# Mutating a nanobody against ThiS

The nanobody covers a patch of strand, helix and loop on the thiamine biosynthesis protein ThiS from Verrucomicrobiota, where glutamates and arginines lie beside hydrophobic side chains. The structures and binding effects described here, however plausible, are computed rather than measured.

Target sequence: MKTVTVNGQPREVAASTAAELVEELGLPAPTVLVEINGKALHRSEWPTEAISEGGVIEILRVSAGG

Starting nanobody: QVQLVESGGGLVQPGGSLRLSCAASGSLSSMYTIGWYRQAPGEQRESVASMTRSGRTYYADSVKGRFTISRDNAKNTVALQMNSLKPEDTAVYYCHAFGDRGGDLSDYWGQGTQVTVSS

Predicted complex (target, then binder):
Amino acid sequence: MKTVTVNGQPREVAASTAAELVEELGLPAPTVLVEINGKALHRSEWPTEAISEGGVIEILRVSAGG
Amino acid sequence: QVQLVESGGGLVQPGGSLRLSCAASGSLSSMYTIGWYRQAPGEQRESVASMTRSGRTYYADSVKGRFTISRDNAKNTVALQMNSLKPEDTAVYYCHAFGDRGGDLSDYWGQGTQVTVSS
């Protein structure tokens, strides 16, 4: 387990990558965007982007386009 | 809005067991995760156990093998069975849910229930 911040809330997570974190949070992957430590991630980067102790993660819900 | 109310806390001797329960006013089955956090005096709130909508569970290393999270969708409750309790488990335990609210992601918190493990 490592301690990170998700949308301003401290969380202990087992995830090692952004992809694992989205899964651990139970989120439907197509509906969110992920930023780690100020870096906005393309979905192709999620499987390899590391989650580190003290990481600052912002997860945004994607608004439905009309 | 979802309201969460914990119960089942109390004073217990080391090695004992307690079962915490959390009742919700809204549907817990629609949440992405549900779970339990705890906070000891002077410390940050820490994750204890969580469960995803699909039933996957996650536990803090310090409680693995001793605590079990479960969900009863018919009763709209989540529970934490705590076995082999230690003095370091002494904390206020909070029920937690994570889900959508008005198109955004939101955390929902109960008011907490005290667990004290002392001889």

Numbering is sequential along each chain and follows no antibody scheme. Initially, the binder's Tyr32, Thr33, Phe98 and Leu105 cover the target's stretch from Leu25 to Pro28, while its Arg56 and Asp100 form salt bridges with target Glu23 and Arg61, respectively. Each mutant is made from and compared with the reference, the best design so far.

## L105G

In the binder's CDR3, Leu105 rests against target Leu27 and Ile59. Is predicted binding better after L105G, or not?

It is not; it's worse, and no reliable pose emerges. Glycine has no side chain, so it probably leaves these hydrophobic residues uncovered.

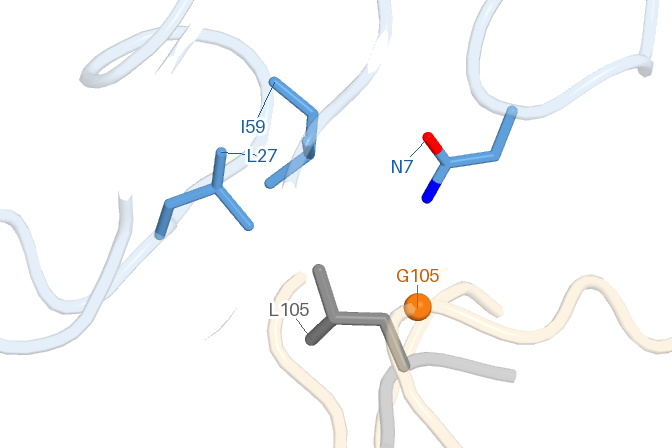
L105G near target Asn7, Leu27 and Ile59, with the old side chain gray, the new residue orange and the target blue. Each close-up shows one of several predicted models, with close polar atoms joined by dashes; the text counts only contacts that most of the models share.

## D107G

The binder's Asp107, also in CDR3, only grazes target Gln9 and Arg11. Is D107G bad news for binding?

Yes, the prediction is bad news, and the binder's placement becomes uncertain. A negative charge near Arg11 may matter despite the light contact, or glycine may loosen the loop.

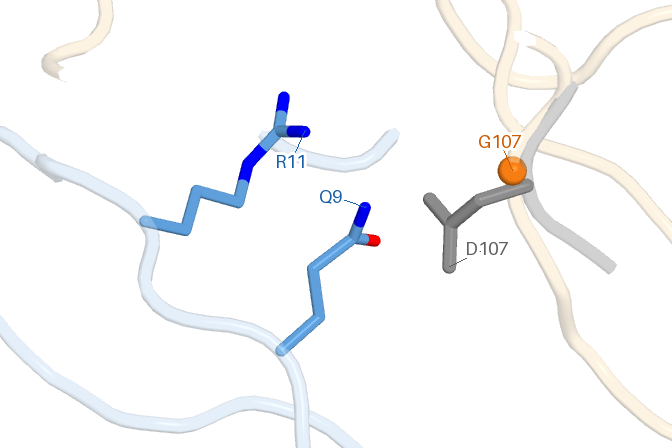
D107G beside target Gln9 and Arg11.

## D107A

Alanine now replaces the same binder aspartate near target Gln9 and Arg11. Does D107A represent an improvement in binding?

No, it is a predicted regression, again without a dependable pose. Alanine is less flexible than glycine, so the missing carboxylate is the likelier explanation for both results.

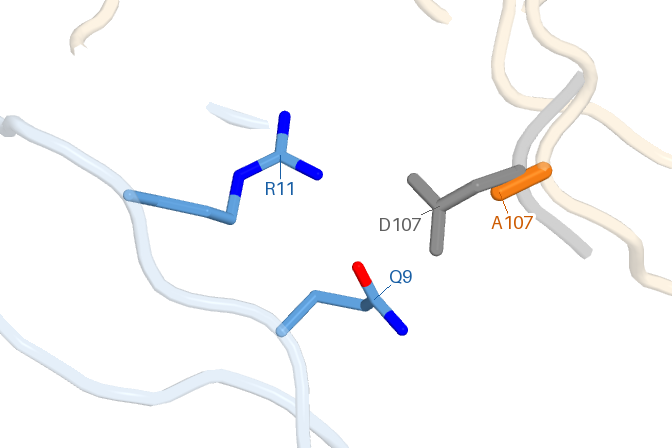
D107A laid onto the reference pose, with target Gln9 and Arg11.

## T52N

Thr52 in the binder's CDR2 brushes target Glu23, Glu24 and Gly26. Consider T52N: does it raise, lower or preserve binding?

It raises predicted binding, and this mutant becomes the reference. Asn52 hydrogen-bonds to the backbone of target Glu23, and the binder's Ser47 gains a backbone hydrogen bond with target Glu12. The amide probably reaches a partner near the helix end that threonine cannot.

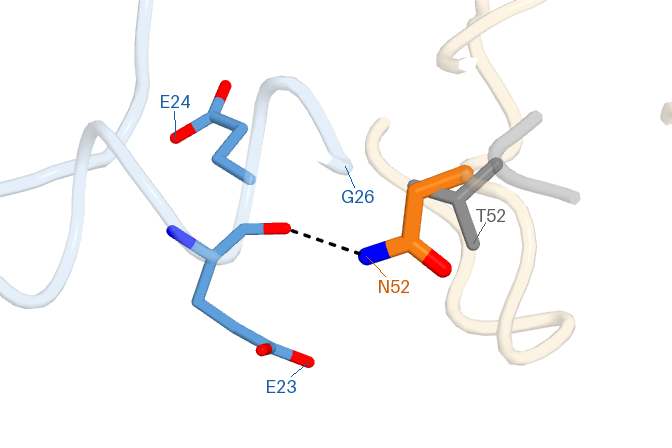
T52N with target Glu23, Glu24 and Gly26.

## H96R

At the base of the binder's CDR3, His96 makes marginal contact with target Arg11. Is binding better after H96R, or not?

Better, yes, by prediction, and H96R is carried forward. Arg96 hydrogen-bonds to the backbone of target Pro10 and lies against Arg11, while the binder's Tyr37 gains a hydrogen bond to the backbone of target Glu12. Arginines can stack, and these contacts apparently outweigh the repulsion of like charges.

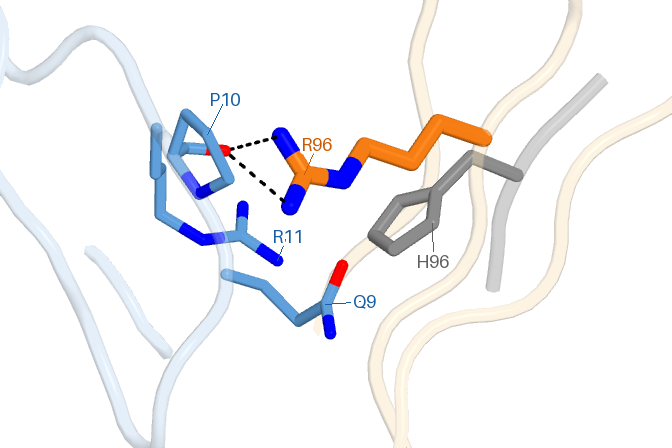
H96R with target Gln9, Pro10 and Arg11.

## I34V

The binder's Ile34, in CDR1, has no lasting contact with the target. Is I34V bad news for binding?

No, the computed news is neither good nor bad, and the reference keeps isoleucine. Valine makes no steady contact either, so the interface probably does not register the change.

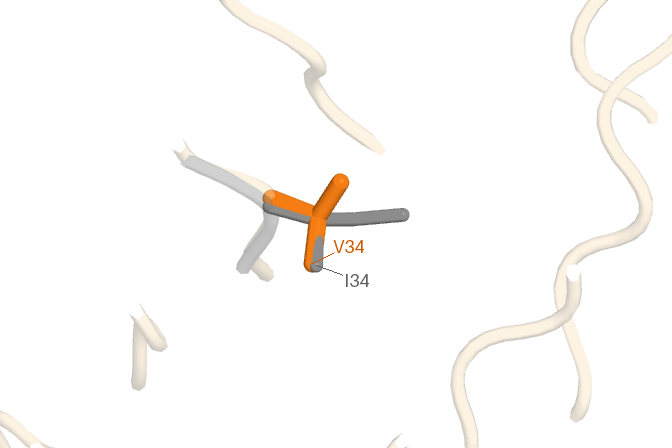
I34V, with no target residue close enough to draw.

## Y58K+Y59F+R96E

In the binder's CDR2, Tyr58 leans on target Glu24 and Tyr59 skims Met1; its Arg96 engages target Pro10 and Arg11. Does Y58K+Y59F+R96E represent an improvement?

No, predicted binding regresses sharply, with no convincing pose. Glutamate might seem a natural partner for Arg11, but it cannot donate arginine's hydrogen bond. Losing the ring at binder position 58 may also hurt, and the effects cannot be separated.

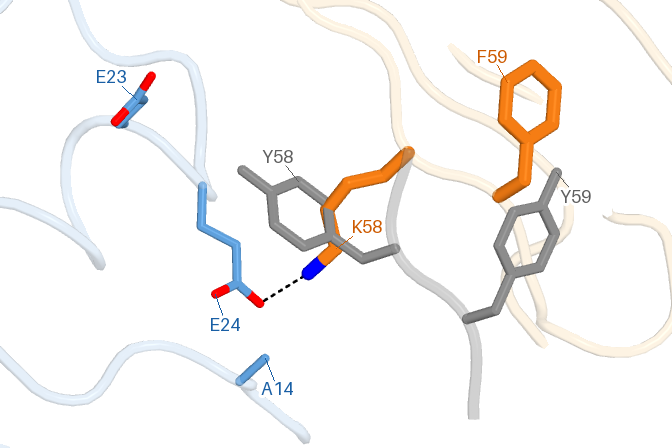
Y58K and Y59F with target Ala14, Glu23 and Glu24.

## G103A

Gly103 in the binder's CDR3 is just within reach of target Arg61. Consider G103A: does it raise, lower or preserve binding?

It lowers predicted binding greatly and leaves the pose unresolved. So faint a contact does not explain this. Perhaps the loop needs a backbone shape that favors glycine, or has no room for a methyl group.

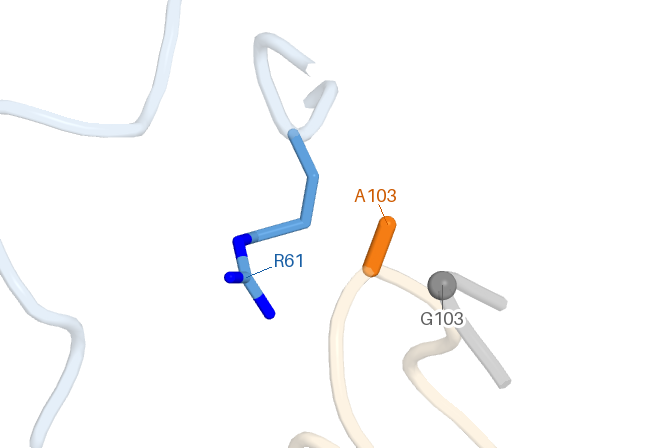
G103A laid onto the reference pose, near target Arg61.

## F98P

The binder's Phe98, in CDR3, sits against target Arg11, Leu25 and Leu27. Is binding better after F98P, or not?

It is predicted to be far worse, with no trustworthy placement. Proline removes the aromatic ring and constrains the backbone, which may disrupt both the packing and the loop.

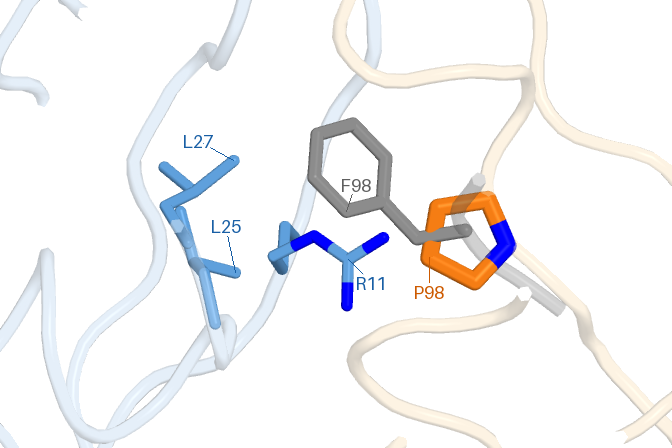
F98P laid onto the reference pose, with target Arg11, Leu25 and Leu27.

## R96K

The binder's Arg96 bonds to the backbone of target Pro10 and lies along Arg11. Is R96K, which keeps the charge, bad news for binding?

Yes, it's bad news in the prediction. Lysine remains near the positive Arg11 without the hydrogen bond or the packing. The binder's Ser54 gains a hydrogen bond to target Glu23, but its Tyr37, Arg56 and Phe98 lose their interactions with target Glu12, Glu23 and Arg11, respectively. Arginine's flat guanidinium group seems to matter more than its charge.

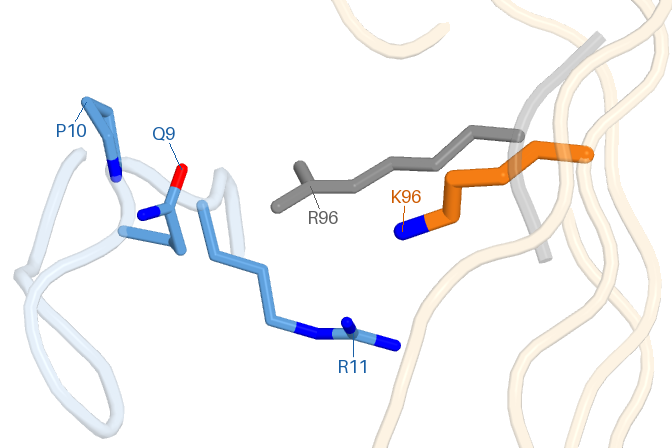
R96K with target Gln9, Pro10 and Arg11.

## R53G+Y58K+R96H

Arg53 in the binder's CDR2 grazes target Gly26 and Pro28, while its Tyr58 meets target Glu24 and its Arg96 holds target Pro10 and Arg11. Does R53G+Y58K+R96H represent an improvement?

No, it is a large predicted regression, with no clear pose. Restoring histidine undoes an earlier gain and probably contributes. Y58K appears in another severe loss too, but is not tested alone.

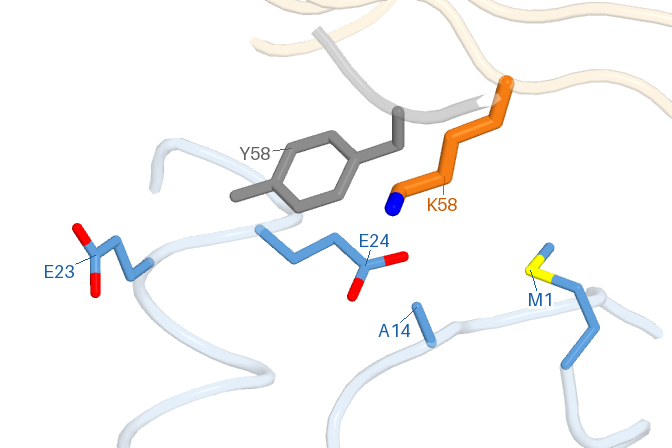
Y58K with target Met1, Ala14, Glu23 and Glu24.

## F98I

The ring of the binder's Phe98 spans target Arg11, Leu25 and Leu27. Consider F98I: does it raise, lower or preserve binding?

It lowers modelled binding. Ile98 packs against Arg11 alone, and the binder's Asp107 loses the salt bridge it makes with that arginine in the reference. Isoleucine is hydrophobic but apparently too short to reach the leucines.

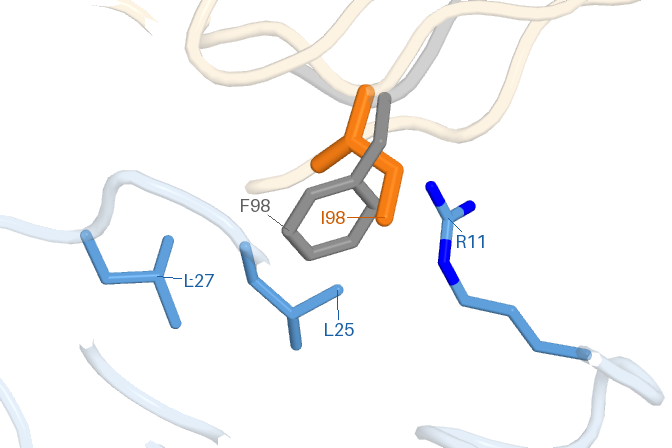
F98I with target Arg11, Leu25 and Leu27.

## F98S

A small polar side chain now replaces the binder's ring against target Arg11, Leu25 and Leu27. Is binding better after F98S, or not?

No, it's predicted to be worse. Ser98 hydrogen-bonds to Arg11, but the binder's Leu105 loses its packing against target Leu27, Ile59 and Arg61. As with proline and isoleucine, the ring seems to be missed, and it may also support neighboring contacts.

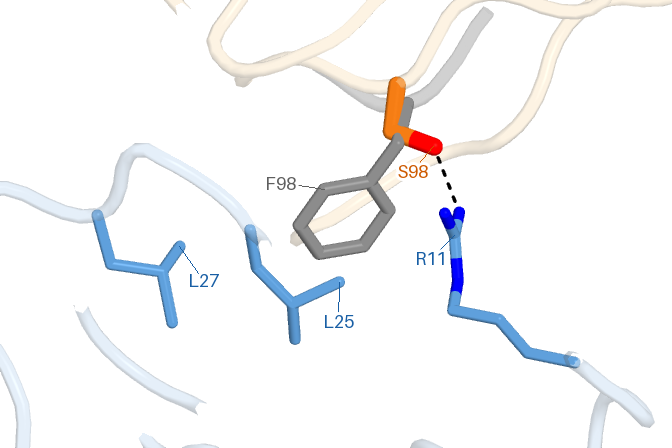
F98S with target Arg11, Leu25 and Leu27.

## T33L+Y59D+L105R

The binder's Thr33, in CDR1, rests on target Leu25; its Tyr59 brushes target Met1; and its Leu105 covers target Leu27, Ile59 and Arg61. Is T33L+Y59D+L105R bad news for binding?

Yes, the prediction is very bad news, and no pose is credible. Arg105 would put a positive charge on a hydrophobic patch beside target Arg61. That is a plausible cause, though either other mutation could contribute.

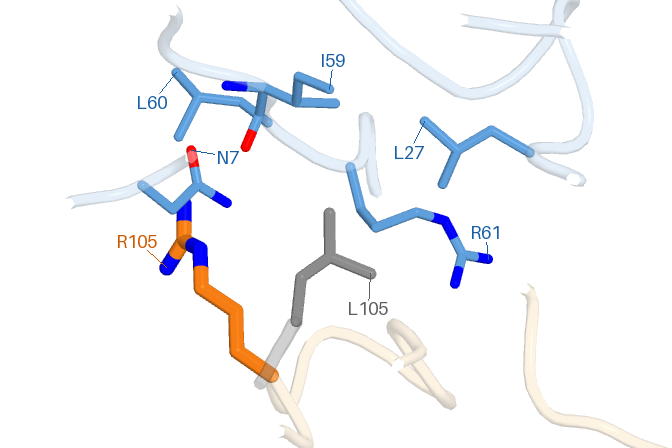
L105R laid onto the reference pose, with target Asn7, Leu27, Ile59, Leu60 and Arg61.

## F98M+D100S+L105I

In the binder's CDR3, Phe98 and Leu105 together cover target Arg11, Leu25, Leu27, Ile59 and Arg61, and Asp100 forms a salt bridge with the last of these. Does F98M+D100S+L105I represent an improvement?

No, it is a computed regression, and the binder adopts a different pose. Its Met98 lies against target Leu33, Ala40, Leu41 and His42, while its Ile105 and, faintly, Ser100 meet target Val62. Changing these anchors together probably removes too much support for the original pose.

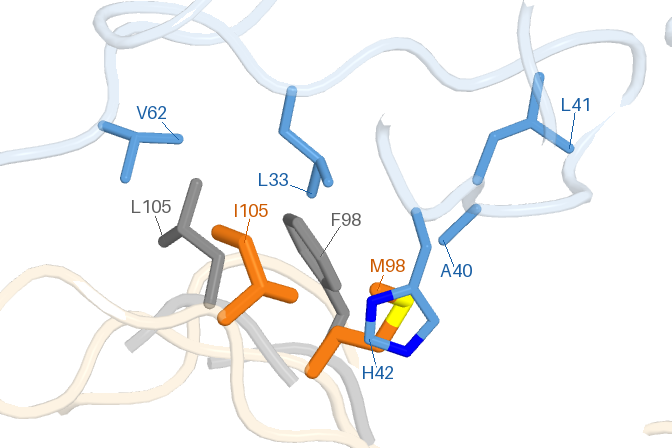
L105I and F98M with target Leu33, Ala40, Leu41, His42 and Val62, the old binder laid onto the new pose.

## R53K

The binder's Arg53 lightly touches target Gly26 and Pro28. Consider R53K: does it raise, lower or preserve binding?

It roughly preserves predicted binding, and the reference stays as it is. Lysine only skims Gly26, suggesting a peripheral position that tolerates either basic side chain.

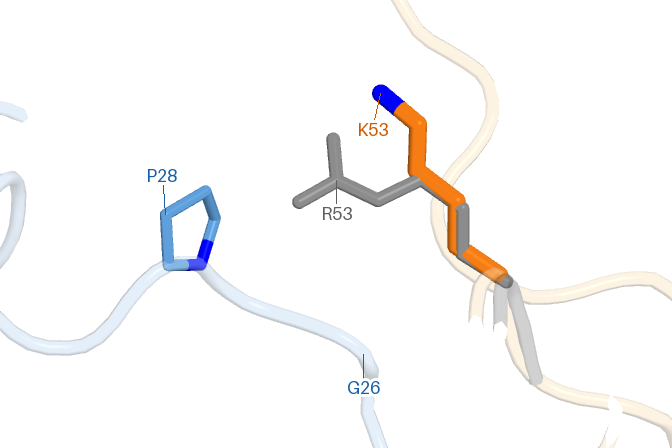
R53K with target Gly26 and Pro28.

## T33V+R56K+R101Y

The binder's Thr33 sits on target Leu25, its Arg56 in CDR2 pairs with target Glu23, and its Arg101 in CDR3 has no persistent contact. Is binding better after T33V+R56K+R101Y, or not?

Better, yes, as computed, and this mutant becomes the reference. Val33 still meets Leu25, Lys56 keeps the salt bridge, and Tyr101 finds no steady partner. The binder's Tyr32 loses its hydrogen bond to target Arg61, and its Leu105 no longer packs against target Leu27. Valine may suit a leucine neighbor better than polar threonine does, but the contacts do not explain the gain, and no single mutation can take the credit.

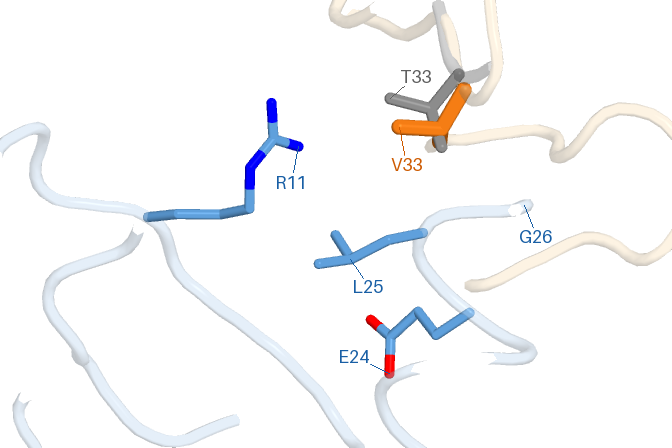
T33V with target Arg11, Glu24, Leu25 and Gly26.

## T33V+T52N+R56K+H96R+R101Y

These mutations make up the best design overall. It is predicted to bind far better than the start, with moderate confidence in the modelled interface.

Final sequence: QVQLVESGGGLVQPGGSLRLSCAASGSLSSMYVIGWYRQAPGEQRESVASMNRSGKTYYADSVKGRFTISRDNAKNTVALQMNSLKPEDTAVYYCRAFGDYGGDLSDYWGQGTQVTVSS

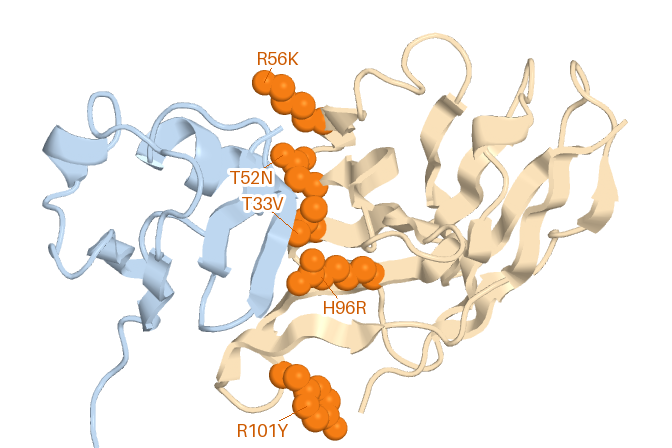
The final complex, with the target pale blue, the binder pale orange and the side chains that differ from the start as orange spheres.

## What ThiS wants from a binder

The predictions favor hydrogen bonds to the target's backbone: binder Asn52 to Glu23, binder Arg96 to Pro10, and framework Tyr37 to Glu12. They also favor complementary charges, with binder aspartates at 100 and 107 facing target Arg61 and Arg11, and a basic residue at 56 facing target Glu23.

For packing, the favored binder keeps phenylalanine at 98 against target Arg11 and leucine at 105 against target Ile59 and Arg61. Its Tyr32 covers the target's Gly26 to Pro28 loop, its compact Val33 meets target Leu25, and its Tyr58 meets target Glu24.

Conservative changes at binder positions 34 and 53 appear harmless. The predictions argue against shrinking Phe98 or Leu105, removing the charge of Asp107, enlarging Gly103, or replacing Arg96, even with lysine.